Substitutions in a nanobody modelled against a four-helix bundle protein

The target was a four-helix bundle protein from Bacteroidota.

Target sequence: MQNFKELHIWQESMELVKEIYIITSAYPEAEKFGLVQQMRRAAVSIPSNIAEGAGRNSLLEFKRFLTISISSSNELETQLGISEMMDFIEEDVSKELQHKINILRKRVYSFIKAIDHSTNTISKT

Starting nanobody, numbered sequentially along the chain: QVQLQESGGGLVQAGGSLRLSCTVSGRTPGSDALGWFRQAAGKGREFVAAMYVGSDLSYHTDSVKGRFTISKDSAKNTMYLQMNSLKPEDTAVYYCAHRGRYTGRLSRADGYNWGQGTQVTVSS

Folding the sequences together gives this model.
């Protein structure tokens, strides 16, 4: 994939970043350099690694960066759970964002599977 | 600084529908919240629903979930509360509310500024 901006996984992860910035702007000032900073970093890492991987000349390198994006999504989901426990956001808000992360993660896994099928098929021929 | 003007209240029969509007003047960054509170005669202010200005993320109190829907039209700087399947216990003055950058959940009353209110009366 040469143009990362056309990837649905990139587009959806960019929208997720926007929503994380929106909700974390309402967090307590004491969290500015704590949970807020951590959540924004984890959220930004998702589309950043998709774009980095798409710029590589190797499908194996692309897969490696997509795996980093998945790891960042797990970190962000954990931080949403913490946000809910601390009453920074409602359970309904947290659940909606976790649902979006789950959908995004499934699409990234499907993309990785497509890469695996492509490389595996080439090897067997 | 942010000015709020409610409209759309009135008298409606039980089971009916009504749409409240709130025109919002002034700067509202995406992280601000817009919402609705209500106050029945002899009772305190009750949270109804709210949403973030820059997102469709929203929260509705349990007693209105499935019946009321908060929404916005950013082009018109207008927020709506669609109220369906109205019950006599929904009778109240409904207040449009705005919260700037403030800590906490959408449903926290602290930090909301609210308008003059519009009466909704649901007859049996």
């Amino acid at each position: 994939m040469q143009n990362f901006k056309e990837l649905h996984i990139w587009q959806e992860s960019m929208e997720l970043v926007k929503e994380i910035y929106i909700i974390t702007s309402a967090y307590p000032e004491a969290e500015k350099f704590g949970l807020v900073q951590q959540m924004r970093r984890a959220a930004v890492s998702i589309p950043s690694n998709i774009a980095e991987g798409a710029g590589r000349n190797s499908l194996l390198e692309f897969k490696r960066f997509l795996t980093i994006s998945i790891s960042s999504s797990n970190e962000l989901e954990t931080q949403l759970g913490i946000s809910e426990m601390m009453d920074f956001i409602e359970e309904d808000v947290s659940k909606e964002l976790q649902h979006k992360i789950n959908i995004l993660r499934k699409r990234v896994y499907s993309f990785i599977k497509a890469i695996d099928h492509s490389t595996n098929t080439i090897s067997k021929t | 600084q942010v000015q709020l003007q409610e409209s759309g209240g009135g008298l409606v029969q039980a089971g009916g529908s009504l749409r409240l509007s709130c025109t919002v003047s002034g700067r509202t960054p995406g992280s601000d919240a817009l919402g609705w509170f209500r106050q029945a005669a002899g009772k305190g202010r009750e949270f109804v629903a709210a949403m973030y200005v820059g997102s469709d993320l929203s929260y509705h109190t349990d007693s209105v979930k499935g019946r009321f829907t908060i929404s916005k039209d950013s082009a018109k700087n207008t927020m709506y509360l669609q109220m369906n399947s109205l019950k006599p216990e929904d009778t109240a003055v409904y207040y449009c509310a705005h919260r700037g950058r403030y800590t906490g959940r959408l449903s926290r009353a602290d930090g909301y500024n609210w308008g003059q209110g519009t009466q909704v009366t649901v007859s049996s």

All structures were predicted, and every verdict on binding was computed from them rather than measured.

The first mutant combined G54→I in CDR2 with L106→M in CDR3. Both original residues made hydrogen bonds through their backbones, G54 to target K18 and L106 to target E90. Against the starting design, the predicted advantage lay heavily with the starting design, which remained the template. The mutant could not be placed reliably on the target. A branched side chain may not have fitted where glycine approached the helix, although methionine could have shared the blame.

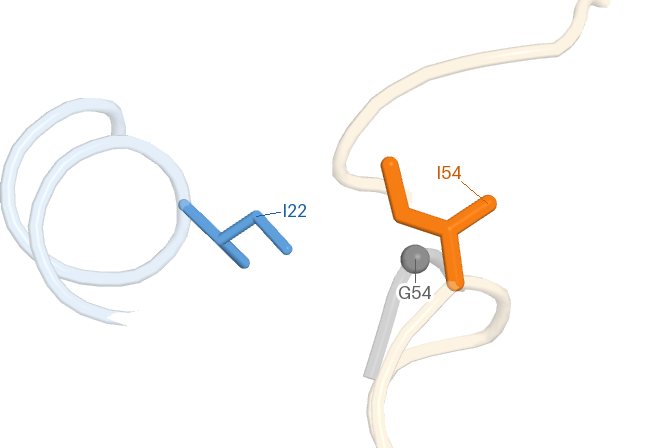
G54→I near target I22, with the old side chain in gray, the new in orange and target residues in blue. Each close-up shows one of several predicted models, with close polar atoms joined by dashes; the discussion ignores those that don't recur across predictions.

Next came L57→N and Y59→T, both in CDR2. L57 lay against target E19, V93, E96 and L97, and Y59 against target E90 and D92. The pair was predicted to be detrimental to binding and was not kept. No dependable binding arrangement emerged. Trading leucine and an aromatic ring for small polar groups probably left too little surface to cover this patch.

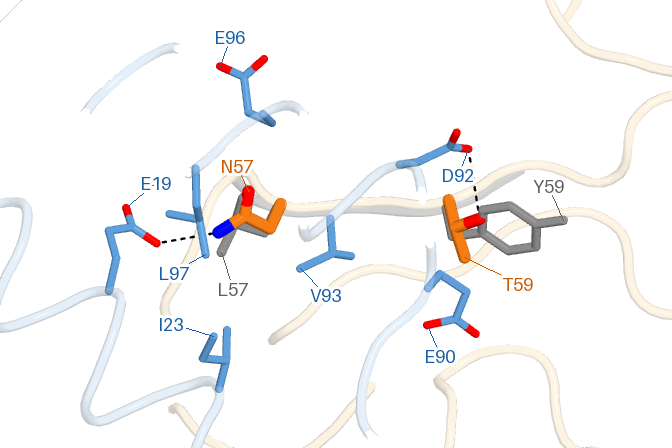
L57→N and Y59→T with target E19, I23, E90, D92, V93, E96 and L97.

G54→I was then paired with R105→F. Glycine supplied the backbone bond to target K18, while R105, in CDR3, rested along target loop residues D87, I89 and E90 and formed a salt bridge with D87. The modelled hold on the target loosened greatly, and the template stood. The mutant's position was again uncertain. Phenylalanine cannot form a salt bridge, but G54→I had already appeared in a large loss, so the cost of removing the charge was unclear.

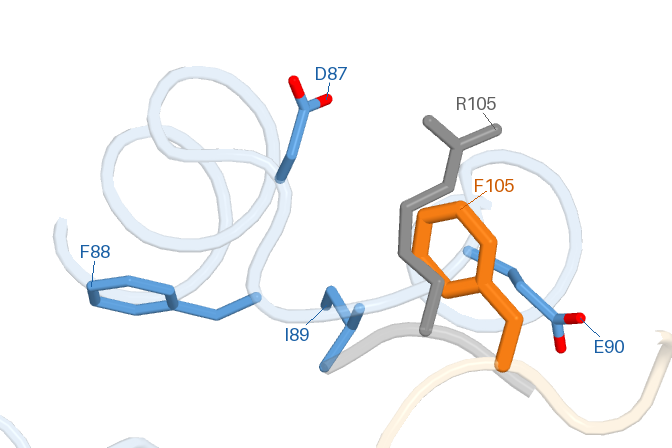
R105→F beside target D87, F88, I89 and E90.

The following mutant carried G30→D in CDR1 and R101→P in CDR3. G30 only grazed target I22, as R101 did target S25. Introduced into the template, the pair produced a predicted gain in binding and was carried forward. D30 formed a salt bridge with target K18 and leaned against I22, while P101 settled onto target S25. Charge pairing or a stiffer CDR3 could each have helped.

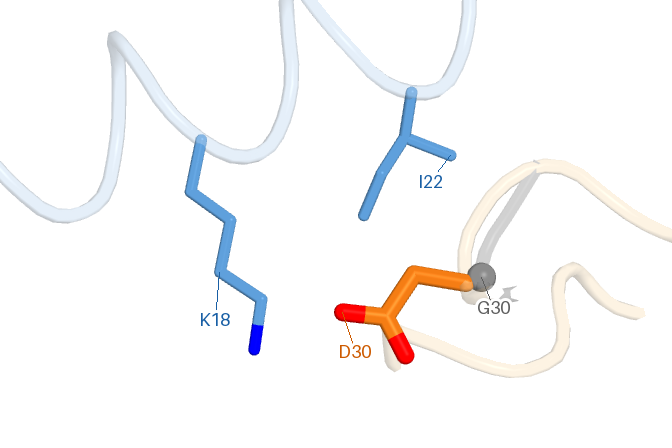
G30→D with target K18 and I22.

T103→Y and R105→K were made together in CDR3. T103 shared a main-chain hydrogen bond with target A26, and R105 bridged to target D87. The substitutions boosted predicted binding, and this mutant became the template. K105 kept the salt bridge and the contacts with target I89 and E90, showing that lysine could serve this acidic loop. Y103 merely brushed target A26, without the former bond, so the contacts did not explain the gain.

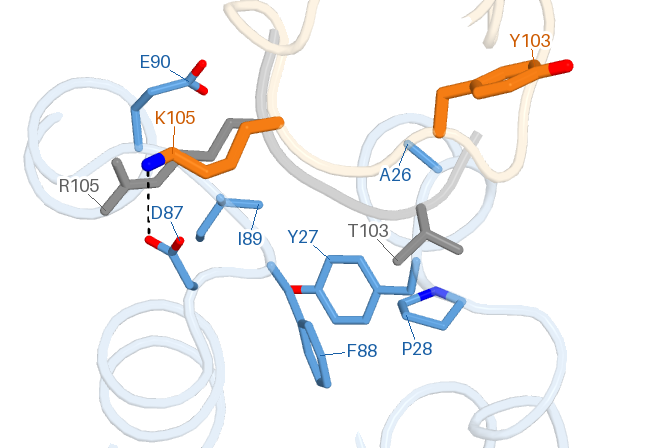
R105→K and T103→Y with target A26 to P28 and D87 to E90.

S55→T in CDR2 was combined with A109→M in CDR3. S55 made a hydrogen bond to target E19, whereas A109 had no consistent contact. The computed comparison with the template was essentially a tie, and neither was retained. T55 lay against target E19 and I22, and M109 still made no lasting contact. Threonine's added methyl group may have offered packing worth about as much as the lost hydrogen bond.

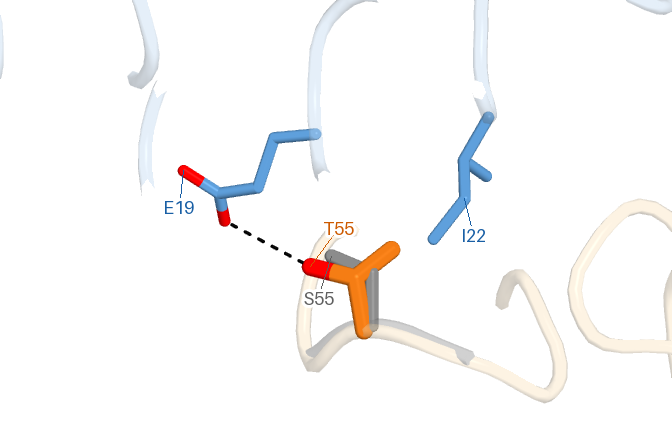
S55→T with target E19 and I22.

The next substitutions were Y103→L and L106→R. Y103 skimmed target A26, and the backbone of L106 bonded to target E90. Together they were predicted to be highly detrimental, and were dropped. L103 remained marginal, but R106 made no stable contact, despite the acidic residues nearby. Binder P101 gained contact with target A26, while K105 left target I89 and E90, and D30 lost its bridge to target K18. Leucine at 106 may have supported the loop shape needed to reach E90.

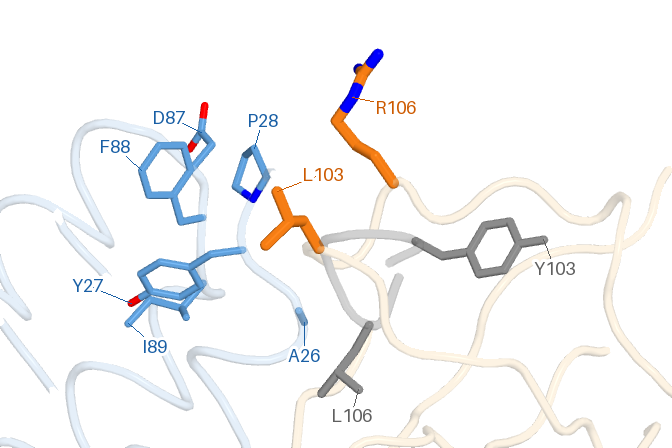
Y103→L and L106→R, with the old binder laid onto the new pose, near target A26 to P28 and D87 to I89.

Another mutant joined G54→K to Y102→S. In this template G54 lightly touched target K18 and I22, and Y102, in CDR3, lightly touched target S25, A26 and E29. The predicted grip weakened sharply, so the template was retained. K54 stayed at the fringe of target K18 and I22, and S102 at that of S25, A26 and Y27. Binder D30 lost both K18 and I22. A long, positive side chain beside target K18 could have disturbed that corner.

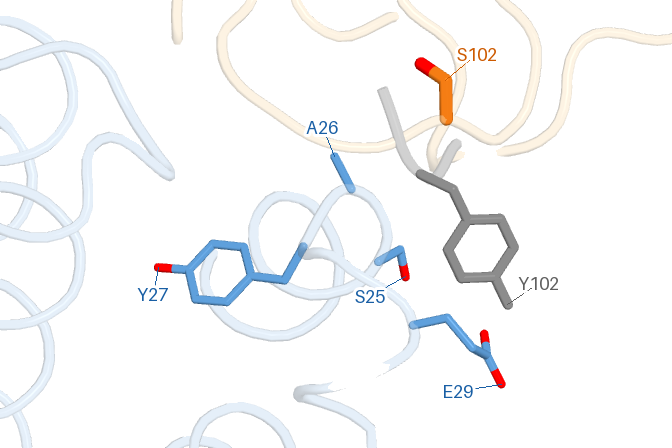
Y102→S with target S25, A26, Y27 and E29.

D30→S and G54→S followed. D30 paired with target K18 and contacted I22, and G54 sat at the edge of both. In the template, they produced a large predicted loss and were discarded. S30 only grazed target I22, although the backbone of S54 bonded to K18. That bond evidently did not offset the lost salt bridge, the loss of glycine's conformational freedom, or both.

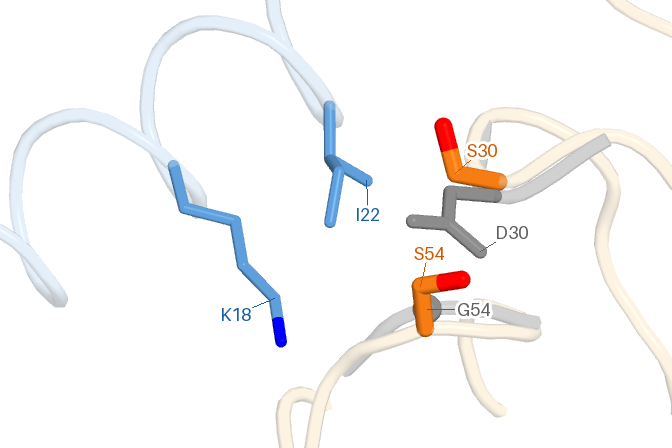
G54→S and D30→S with target K18 and I22.

G54→Y and S55→Y placed neighboring aromatic rings in CDR2, where G54 had skirted target K18 and I22 and S55 had bonded to target E19. They greatly reduced predicted binding and were not adopted. The modelling gave no trustworthy complex. Such large rings probably could not be accommodated where the loop ran close to the target helix.

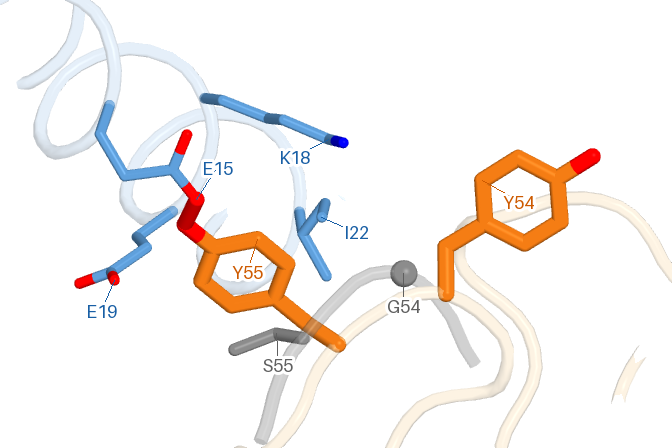
S55→Y and G54→Y with target E15, K18, E19 and I22.

D30→G was next tested with Y103→S. D30 contacted target K18 and I22, while Y103 had only slight contact with target A26. Neither mutant nor template had a clear predicted advantage, and the template stayed. G30 just reached target I22, and S103 just reached A26. Unless the effects cancelled, neither the K18 salt bridge nor the ring at 103 was essential. By inference, G54→S and L106→R were the likelier causes of the earlier losses involving positions 30 and 103.

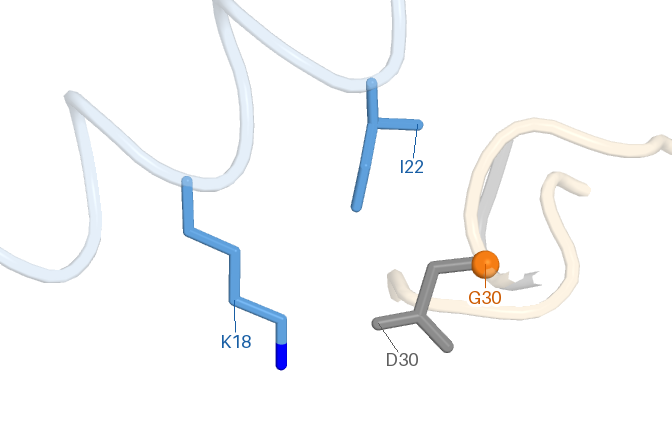
D30→G with target K18 and I22.

The next mutant carried S31→Q in CDR1 and G104→N in CDR3. S31 brushed target I22 and S25, and G104 made a main-chain hydrogen bond with target A26. The combination was predicted to harm binding severely and was set aside. Q31 rested on target S25, while N104 contacted target A26 and F88 and bonded to the backbones of Y27 and F88. Despite these additions, the main-chain pairing of residue 104 with A26 was gone, suggesting that glycine's close approach mattered more than new side-chain bonds.

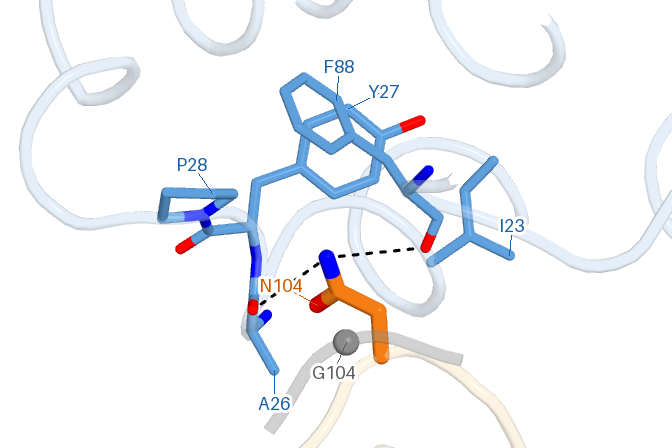
G104→N with target I23, A26, Y27, P28 and F88.

G54→P was combined with K105→E. G54 bordered target K18 and I22, and K105 lay along target D87, I89 and E90, forming a salt bridge with D87. The computed hold became much looser, leaving the template in place. No convincing pose was found. Proline restricts the backbone, and glutamate would face negative charges on the target loop, so either could have been responsible.

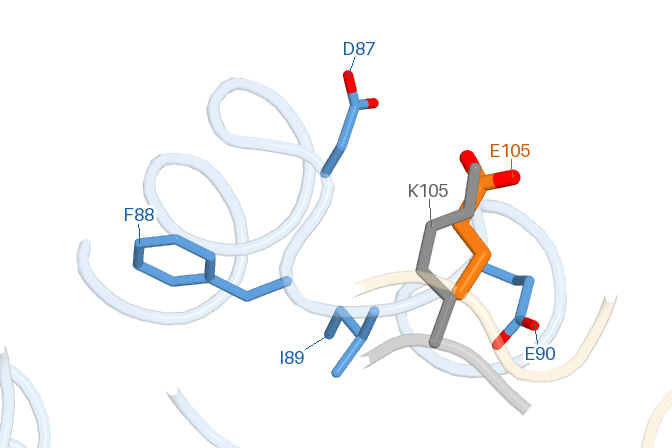
K105→E beside target D87, F88, I89 and E90.

S31→T was then made with S55→T. S31 had faint contact with target I22 and S25, and S55 had its hydrogen bond to target E19. The pair brought a predicted gain in binding, and the mutant became the template. T31 fitted against target S25, T55 against E19 and I22, and the backbone of binder Y103 bonded to that of target A26. The added methyl groups probably improved the fit along the helix. Because S55→T had been neutral alongside A109→M, the gain may have depended on T31, alone or in concert with T55.

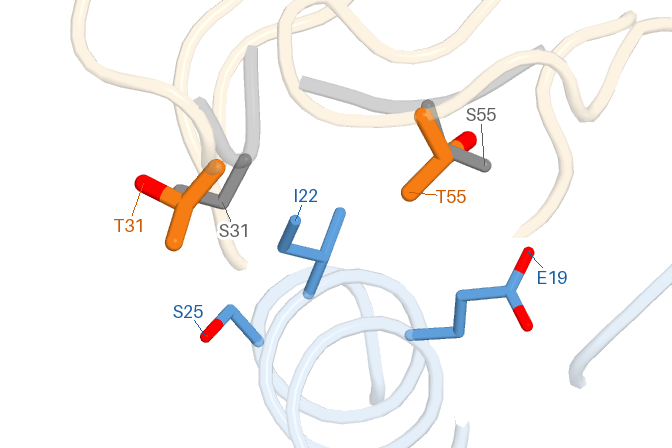
S55→T and S31→T with target E19, I22 and S25.

Y52→G and Y59→Q changed tyrosines in CDR2. Y52 covered target I22 and I23, and Y59 lay against target E90 and D92. Predicted binding fell steeply, and neither substitution was kept. The mutant had no well-defined position on the target. Removing the ring from the isoleucines plausibly cost hydrophobic packing, and this was also the second loss involving replacement of Y59.

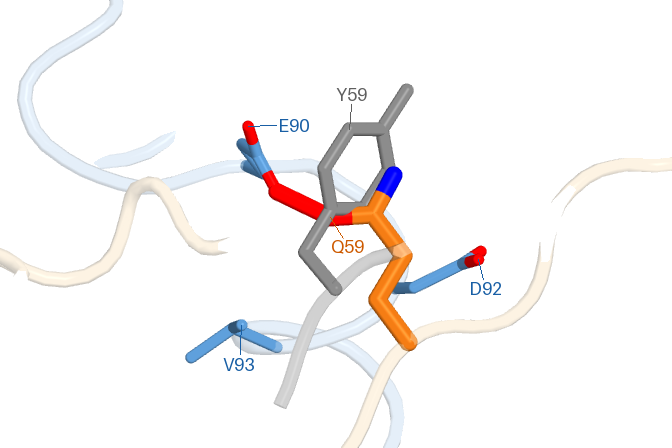
Y59→Q with target E90, D92 and V93.

S58→A in CDR2 accompanied Y102→G. S58 skimmed target V93, while Y102 now shared a main-chain hydrogen bond with target S25 and rested on E29. The predicted contest with the template was about even, and the template was kept. A58 still skimmed V93. G102 preserved the bond to S25 but gave up E29, and binder Y103 lost its bond to target A26. Position 102 thus seemed to act chiefly through its backbone, which pointed to G54→K as the main liability in the earlier mutant containing Y102→S.

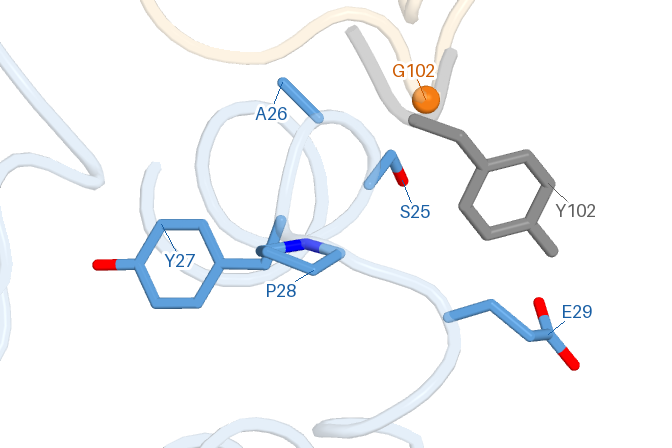
Y102→G with target S25, A26, Y27, P28 and E29.

T31→V and T55→Q were tried next. T31 contacted target S25, and T55 contacted target E19 and I22. The pair was expected to be strongly detrimental to binding and was rejected. V31 had no persistent contact, and Q55 kept only I22. Binder D30 also lost target K18 and I22, and P101 lost target S25. Valine resembles threonine in shape but lacks its hydroxyl, and glutamine is longer, so either difference could have unseated the loops.

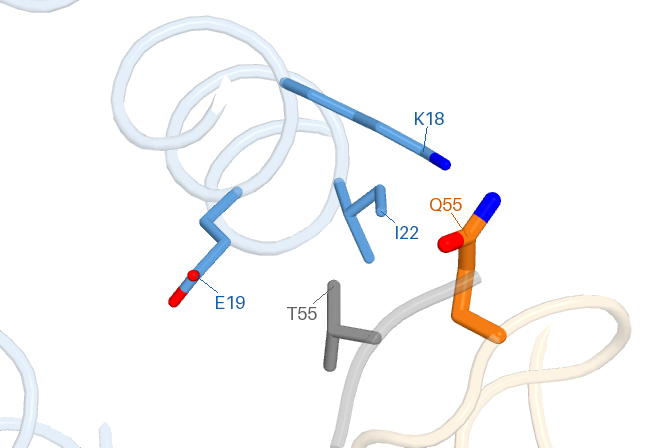
T55→Q with target K18, E19 and I22.

Y52→H was paired with L106→I. Y52 spanned target I22 and I23, and the backbone of L106 bonded to target E90. The predicted hold loosened, and the template was unchanged. I106 kept its bond, but H52 reached only I22. Binder D56 gained a salt bridge with target K100 while approaching the like-charged E19, and L57 gained target V93. Meanwhile P101 and Y102 lost target S25, and Y102 lost E29. The smaller, more polar ring may have let the binder shift, though isoleucine could also have reshaped CDR3.

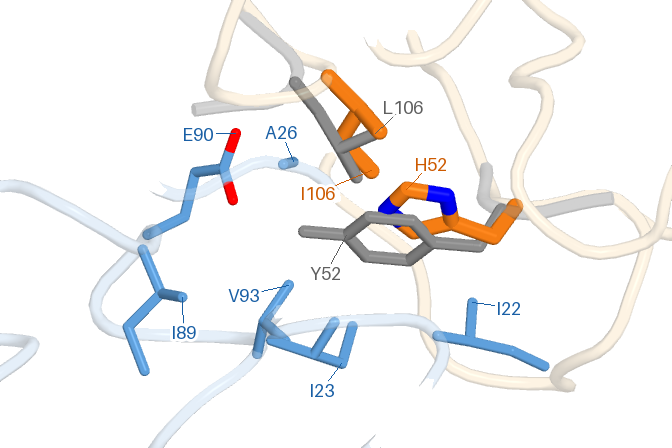
Y52→H and L106→I with target I22, I23, A26, I89, E90 and V93.

The best design overall carried G30→D, S31→T, S55→T, R101→P, T103→Y and R105→K. Its interface was modelled with confidence, and it was predicted to bind far better than the starting nanobody.

Final sequence: QVQLQESGGGLVQAGGSLRLSCTVSGRTPDTDALGWFRQAAGKGREFVAAMYVGTDLSYHTDSVKGRFTISKDSAKNTMYLQMNSLKPEDTAVYYCAHRGPYYGKLSRADGYNWGQGTQVTVSS

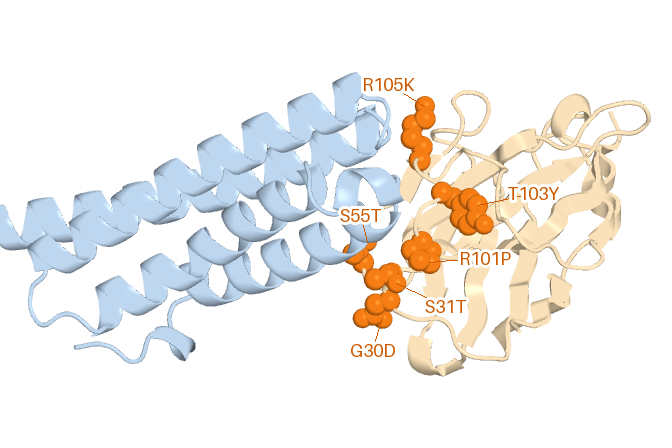
The final complex, with the target in pale blue, the binder in pale orange and side chains that differ from the start as orange spheres.

The predictions favored a close fit along the target helix bearing E19, I22, I23, S25 and A26. This meant tyrosine at binder position 52 over the isoleucines, compact threonines at 31 and 55, and proline at 101. Binder residues 102 to 104 paired with the target backbone, and the rings at 102 and 103 appeared dispensable, as did the salt bridge from D30 to target K18. On the acidic side, the models favored a positive residue at 105 for target D87, with L106 and S107 bonding to target E90. Binder L57 covered target E96 and L97, Y59 lay against E90 and D92, and framework K65 paired with D92.

The models disfavored every mutant that replaced binder G54, G104, Y52, L57, Y59 or L106, removed the positive charge at 105, or put a large residue at 55. Since substitutions always came in pairs, these individual preferences remained inferences, best supported for glycine at 54. Overall, the predictions favored small refinements that preserved the backbone's approach to the target over added bulk.